The target was eukaryotic translation initiation factor 5A.

Target sequence: MSDDDHHFESSADAGASKTYPQQAGTIRKSGHIVIKNRPCKVVEVSTSKTGKHGHAKCHFVAIDIFNGKKLEDIVPSSHNCDVPHVNRVDYQLLDITEDGFVSLLTDSGDTKDDLKLPADEALVKQMKEGFEAGKDLILSVMCAMGEEQICAVKDVSGGK

Starting minibinder sequence: GEALEELLDRLIMEYFQTREYRALFRAFKARRAAGVDYEEANGAHDARVMAGFRRYARRKLFQ

Structure prediction before any mutation:
Amino acid sequence: MSDDDHHFESSADAGASKTYPQQAGTIRKSGHIVIKNRPCKVVEVSTSKTGKHGHAKCHFVAIDIFNGKKLEDIVPSSHNCDVPHVNRVDYQLLDITEDGFVSLLTDSGDTKDDLKLPADEALVKQMKEGFEAGKDLILSVMCAMGEEQICAVKDVSGGK
Amino acid sequence: GEALEELLDRLIMEYFQTREYRALFRAFKARRAAGVDYEEANGAHDARVMAGFRRYARRKLFQ
């Protein structure tokens, strides 16, 4: 009789999905798509139809949002593609450790310290110089499909 | 039917690997970069791809 809510152990799963389905024909330039299990941003799309009664095909060119590799895919317009949930979350920089990790302040007041400095040397230089100068820095972290990467830094010292 | 659809799907996937298709797609991208509206550019692109695919498929079926 109490089986109505049989999913209590997974009540948080509704927000934990890495992707959602979307028909290929509705995905546009600047949208996102999963290709070869990678979260990608669409940079170009075209549609071509085979024969009088053929189904349309979508040709996607996309860029992996983390490693920058170009990926292509051709899928039927009516088929569902996986679309990644792509989020950008801002954190205040608290510390940069000697072993190359960062400590970040979350909106809830917790400390996040599991991220490494990004590979982008120019971004790292900007972070280190601003931190050593005592500036208040906000880091943007891009998140998709279980990966996270620092992708931007902003000096907000004058905006306190 | 279903067998014809599978054949056409296979042939169009092969056609997408050809130098002709890749040249058509490059021309499409160039027009888009030049600011041609997507629906206009894609309509012309689709027509050219269809014409090229018909020639490709005819050649394959007559072997």

All structures were computed models of the target and binder together, and the binding outcomes drawn from them are predictions rather than measurements.

## Mutant 1

With F25Y and H45Y, the binder ranked far lower than the starting design, which remained the current lead. In helix 2, F25 had rested against target strand residues H59 and V61, while H45 in helix 3 only grazed target S46 and S48. The mutant could not be placed reliably on the target. A hydroxyl may be costly to bury beside target V61, although the two substitutions could not be judged separately.

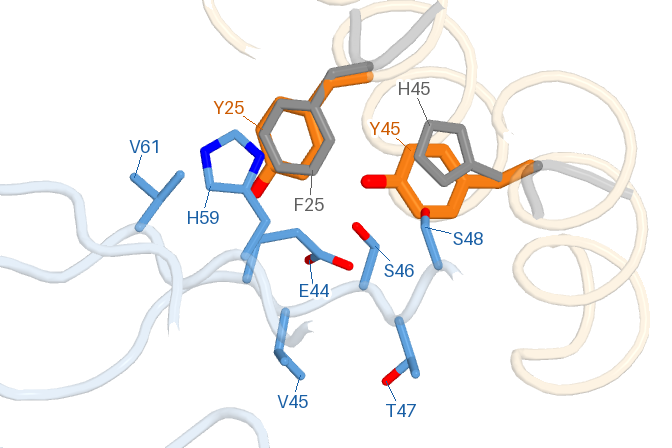
F25Y and H45Y overlaid on the starting pose near target S46, S48, H59 and V61, with old side chains gray, new ones orange and target residues blue. Each close-up shows one of several predicted models, with close polar atoms joined by dashes; the text counts only contacts that most of the models share.

## Mutant 2

The pair F16R and F25W came out far behind in the prediction. Binder F16, in helix 1, had lain against target K57 and I74, and no dependable pose emerged after the change. Arginine would bring positive charge near that lysine, while tryptophan might overfill the space F25 had occupied.

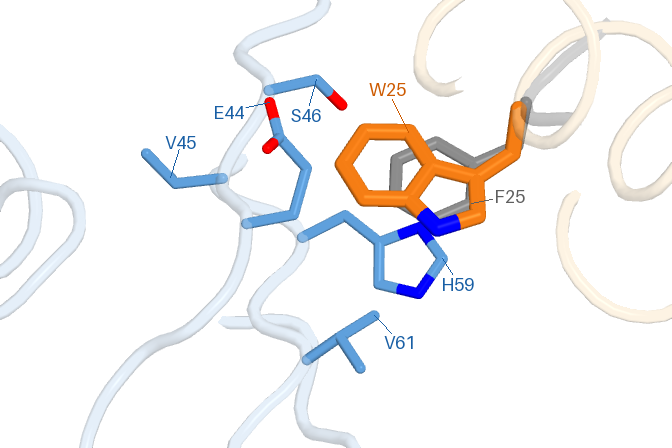
F25W overlaid on the starting pose near target H59 and V61.

## Mutant 3

Combining I12Y and F16Q in helix 1 gave a much lower rank. The original side chains had supplied nonpolar contacts, I12 with target T50 and F16 with target K57 and I74. The new arrangement was uncertain, but a polar glutamine would plausibly cover the target's isoleucine less well.

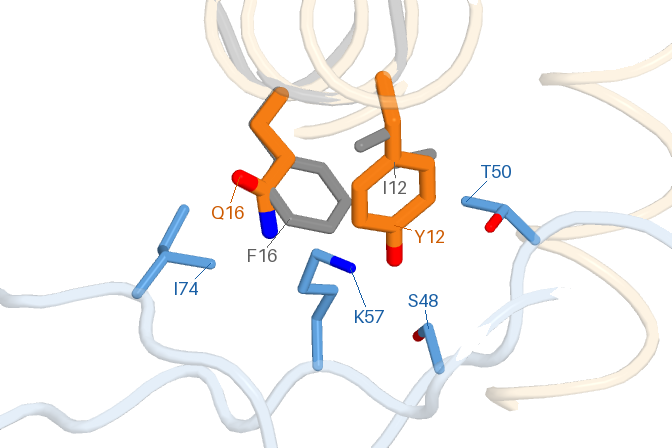
I12Y and F16Q overlaid on the starting pose near target T50, K57 and I74.

## Mutant 4

F28H with H45N ranked far below the current lead. Binder F28, in helix 2, had spanned target strand residues E44, V45 and S46, whereas H45 made only marginal contact. A smaller, more polar ring at position 28 may have covered the strand poorly, though the model was too uncertain to show this.

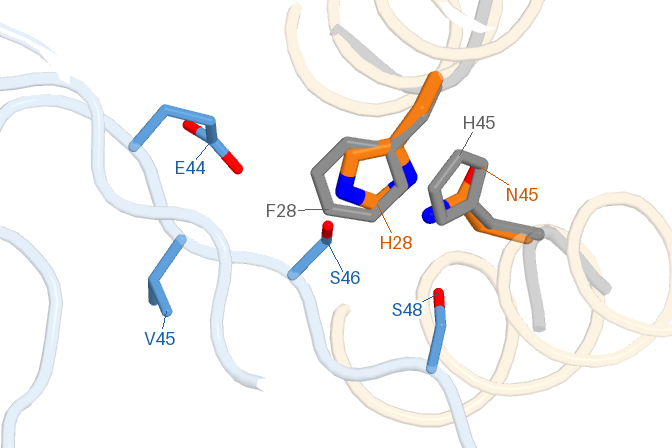
F28H and H45N overlaid on the starting pose near target E44, V45, S46 and S48.

## Mutant 5

The prediction put F28L, R32Y and N42Q far behind. Binder R32 had formed a salt bridge with target E44, and binder N42 a hydrogen bond to the backbone of target T47. No trustworthy complex was obtained. Removing the charge and the F28 ring could have loosened helix 2, while the longer glutamine may have misplaced its amide.

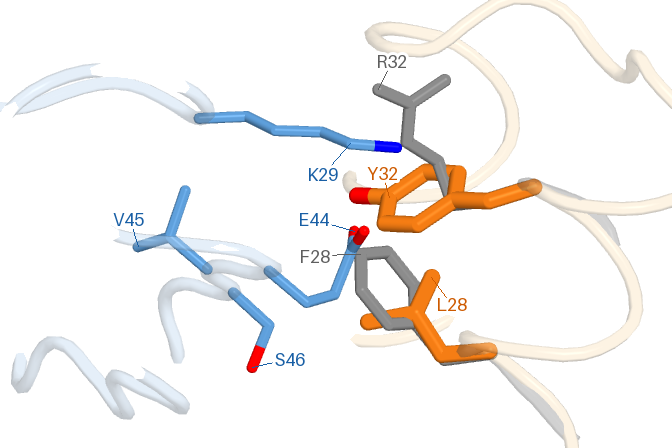
F28L and R32Y overlaid on the starting pose near target K29, E44, V45 and S46.

## Mutant 6

A mutant carrying F28L, R32L and Y38H ranked much lower, and its placement was unresolved. All three binder positions had contacted the target strand around E44 and V45. Leucine at position 32 removed a positive charge near target K29, but any relief was apparently outweighed by the loss of the salt bridge, the changes to both aromatic residues, or their combination.

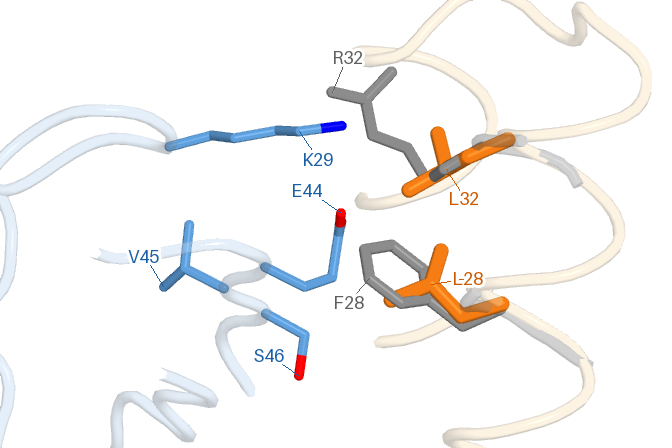
F28L and R32L overlaid on the starting pose near target K29, E44, V45 and S46.

## Mutant 7

I12W together with K29L came out ahead, and both were carried forward in the current lead. W12 kept the contact with target T50 and added a hydrogen bond to its backbone, which an isoleucine side chain cannot make. Binder K29 had scarcely reached target E44, whereas L29 settled against target E44 and V61, probably extending the nonpolar patch around binder F25. Elsewhere, binder D46 gained packing against target K49, and binder M13 lost contact with target I74. Either substitution could account for the improvement.

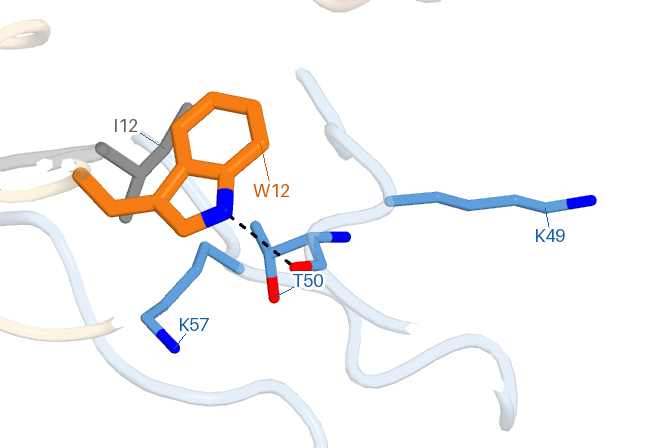
I12W beside target K49, T50 and K57.

## Mutant 8

With W12H, F16M and R19P, the binder ranked far higher and became the current lead, retaining L29. H12 exchanged the backbone hydrogen bond at target T50 for a bond to target S48, and nestled against S48, K49, T50 and K57. Its compact, polar ring seemed to suit this junction of strand and loop.

The flexible M16 preserved the contacts with target K57 and I74. Binder M13 regained target I74 and binder F53 reached target T50, although D46 no longer packed against target K49. Position 19, in helix 2, had no lasting target contact before or after, so any effect of proline was presumably indirect. No single substitution could be credited.

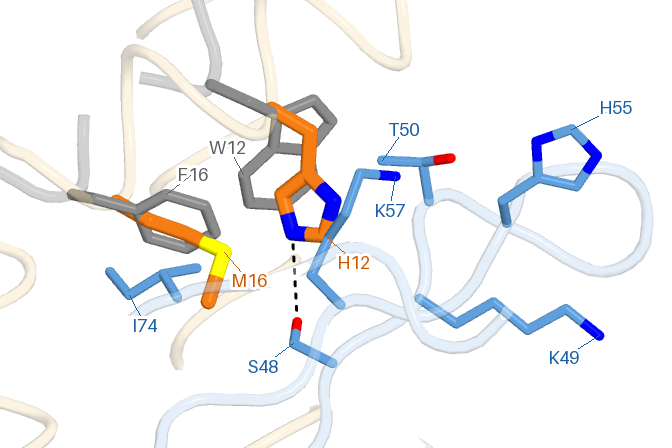
W12H and F16M beside target S48, K49, T50, K57 and I74.

## Mutant 9

H12E, M16L and M50E left the binder far behind the current lead. The pose shifted, none of the new side chains held a steady contact, and binder M13 lost target I74. In helix 3, M50 had leaned on target K49 and T50. Despite the nearby target lysines, the glutamates formed no salt bridges, suggesting that close packing mattered more here than added negative charge.

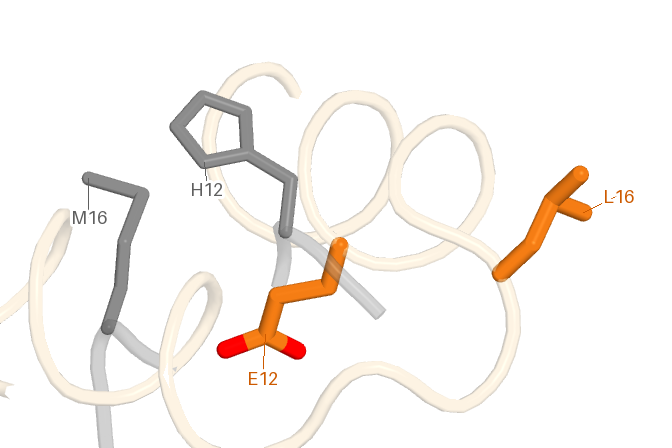
H12E and M16L, with the previous binder overlaid on the mutant's pose.

## Mutant 10

The substitutions Y21Q and F25Y ranked far lower. Binder Y21, in helix 2, had both packed against and hydrogen bonded to target H59, while F25 lay on target S46, H59 and V61. The mutant had no reliable pose. Glutamine can form hydrogen bonds but lacks a broad ring, which may have compounded the cost of a hydroxyl at position 25.

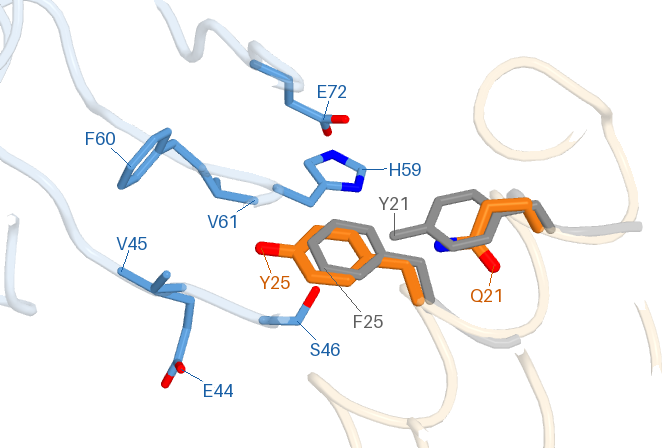
Y21Q and F25Y overlaid on the earlier pose near target S46, H59 and V61.

## Mutant 11

N42T with F53Y came out behind in the prediction. N42 had hydrogen bonded to both the backbone and side chain of target T47, but T42 merely brushed target S46 and T47. Y53 kept the contact with target T50. The shorter reach of threonine was therefore the likelier cause, though it was not tested alone.

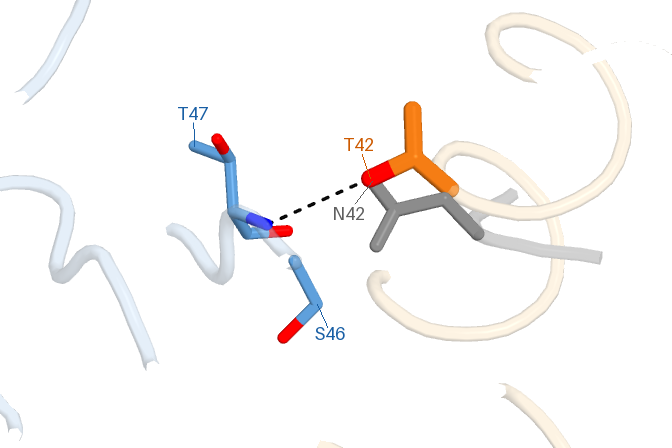
N42T beside target S46 and T47.

## Mutant 12

Introducing D9G and F25D lowered the rank sharply. D9, in helix 1, had made a salt bridge with target K57 and a hydrogen bond to target T50, and glycine has no side chain for either role. The complex could not be modelled with confidence, but a charged aspartate would probably be a poor partner for nonpolar target V61.

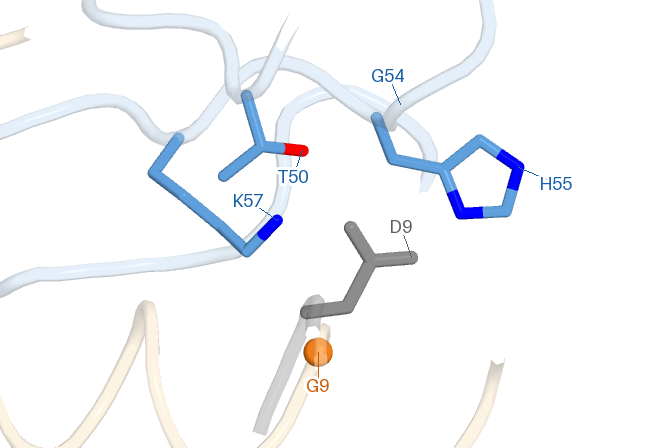
D9G overlaid on the earlier pose near target T50 and K57.

## Mutant 13

Y21E, F25W and F28N together came out far behind. These substitutions altered the row of helix 2 aromatics that had covered target V45, S46, H59 and V61. The new contacts were uncertain, but one larger ring apparently could not make up for two being replaced with polar side chains.

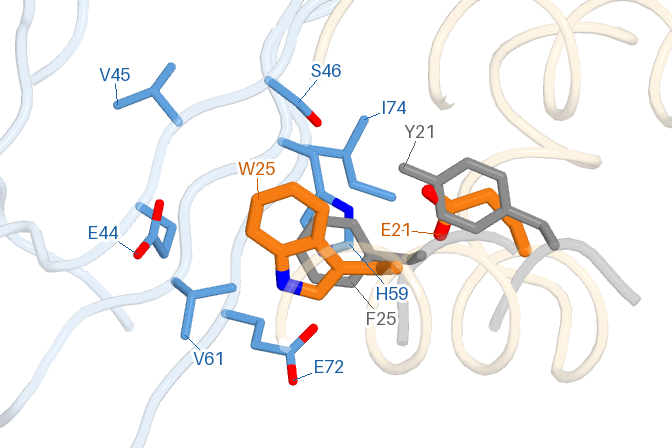
Y21E and F25W near target S46, H59, V61 and E72.

## Mutant 14

The binder bearing Y21N, Y38L and D46H ranked much lower. N21 hardly reached target H59 and lost the hydrogen bond to it, while position 38 remained peripheral. In helix 3, D46 had hydrogen bonded to target S48 and the backbone of K49, whereas H46 only lay against them. Simple contact seemed a poor replacement for these directional bonds.

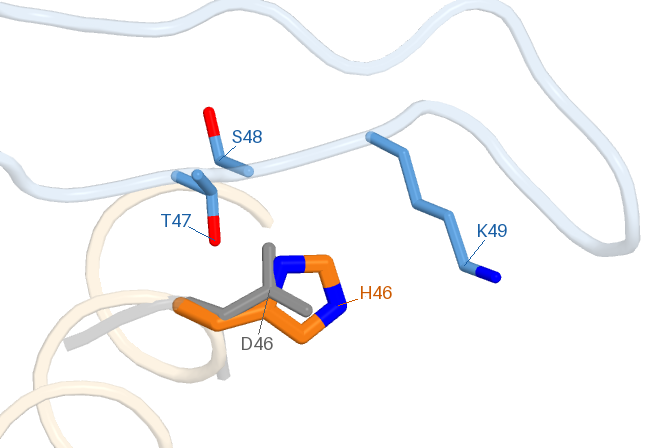
D46H beside target T47, S48 and K49.

## Mutant 15

F25Y paired with F28W fell far behind in the prediction. Y25 gained a hydrogen bond to the backbone of target H59 and still touched that residue, but lost target S46 and V61. W28 kept target V45 and S46 and added E44. Binder D46 gained packing against target S48, while binder M50 lost target T50. The added contacts apparently did not repay the lost packing.

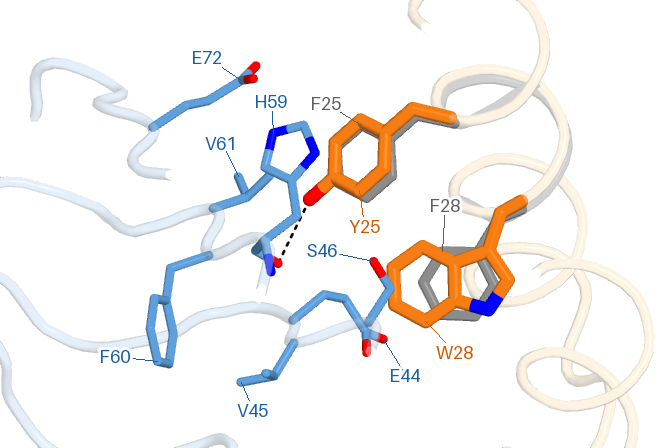
F25Y and F28W beside target E44, V45, S46, H59 and V61.

## Mutant 16

The combination of D9N, F28I and V49L ranked far lower and gave no credible pose. Asparagine removed the charge that had paired with target K57, and isoleucine removed the flat ring over target V45 and S46. Leucine may also have been too bulky where binder V49 had met target S48.

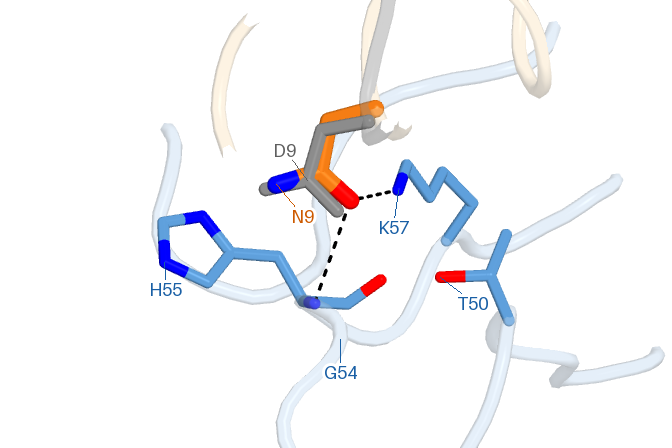
D9N near target T50, G54, H55 and K57.

## Mutant 17

D9L and M16V put the binder far behind, with its position on the target uncertain. Leucine could reproduce neither of the polar interactions that D9 had made with target T50 and K57. Valine, shorter and more branched than methionine, may have failed to reach target K57 and I74.

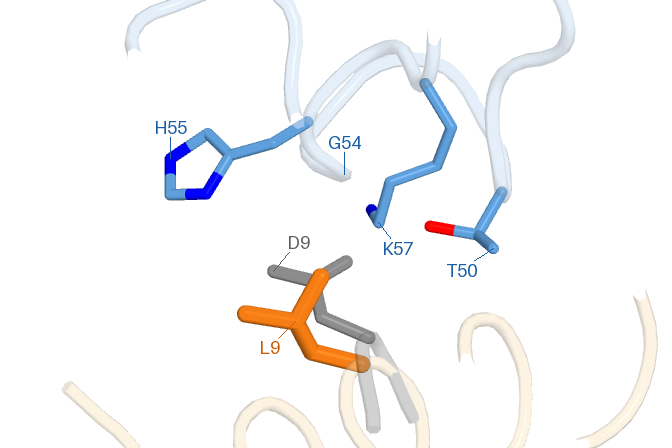
D9L overlaid on the earlier pose near target T50 and K57.

## Mutant 18

With F25H and R26D, the mutant ranked far below the current lead. It adopted a different pose, in which H25 hydrogen bonded to target D73 and the backbone of I74 instead of covering target S46, H59 and V61. Binder position 26 made no persistent contact in either model. The rearrangement suggested that a nonpolar ring at position 25 helped to orient the binder.

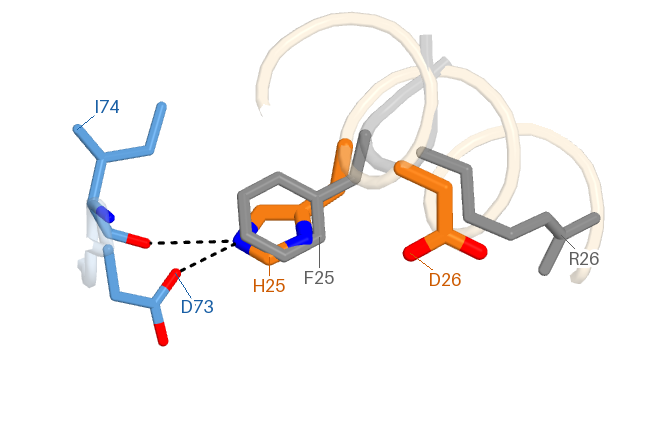
F25H and R26D near target D73 and I74, with the previous binder overlaid on the mutant's pose.

## Mutant 19

The helix 3 substitutions H45S, D46N and V49A came out behind. N46 kept the hydrogen bond to the backbone of target K49 but touched target S48 without bonding to it. A49 only skimmed that serine, S45 made no steady contact, and binder M50 lost target T50. New contacts of binder L8 with target H53, and of binder D9 with target G54 and H55, apparently did not offset the looser fit around target S48.

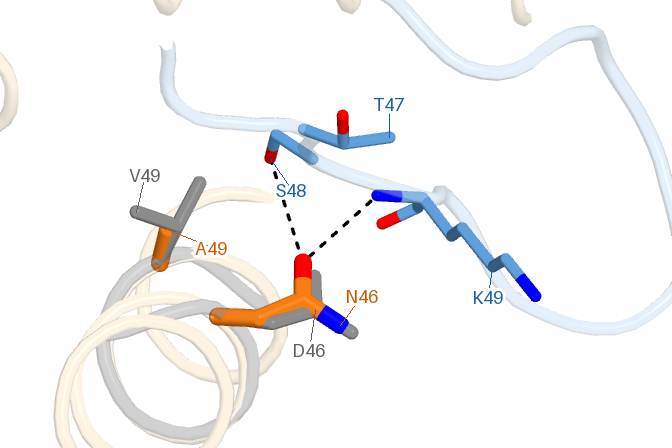
D46N and V49A beside target T47, S48 and K49.

## The final design and the target's preferences

Mutant 8 was the best design overall and ranked far higher than the start, from which it differed by I12H, F16M, R19P and K29L. Its interface was modelled with confidence.

Final sequence: GEALEELLDRLHMEYMQTPEYRALFRAFLARRAAGVDYEEANGAHDARVMAGFRRYARRKLFQ

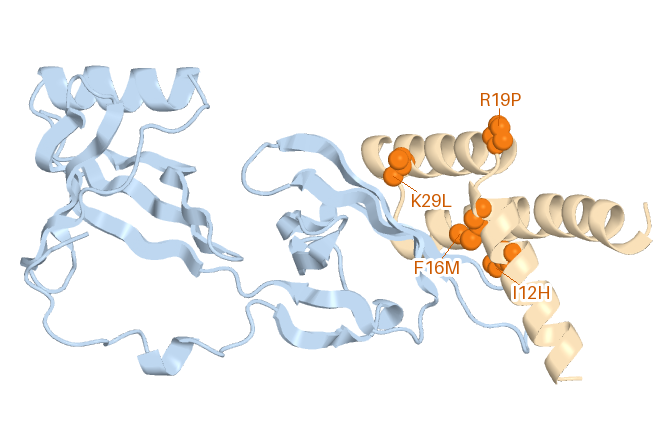
The final complex, with the target pale blue, the binder pale orange and side chains that differ from the start as orange spheres.

Because every mutant combined substitutions, the preferences at individual positions remain inferences. On binder helix 1, the predictions favored aspartate at 9 to pair with target K57, and a compact, hydrogen-bonding histidine at 12 beside target S48 to T50. Flexible methionines at 13 and 16 covered target K57 and I74.

On helix 2, they favored an aromatic face over the target strands, with Y21 on target H59, F25 on target S46, H59 and V61, and F28 on target V45 and S46. Nonpolar L29 extended that face, and R32 supplied a positive charge for target E44. On helix 3, they favored short polar side chains, N42 and D46, to hydrogen bond along target T47 to K49, with nonpolar V49, M50 and F53 covering target S48 to T50.

The predictions argued against removing the charge at binder positions 9 or 32, placing glutamates at 12 and 50, and giving up the hydrogen bonds at 21, 42 or 46. Most consistently, they favored keeping F25 and F28, since every mutant that replaced either one ranked far lower, whether the new side chain was larger, smaller or more polar.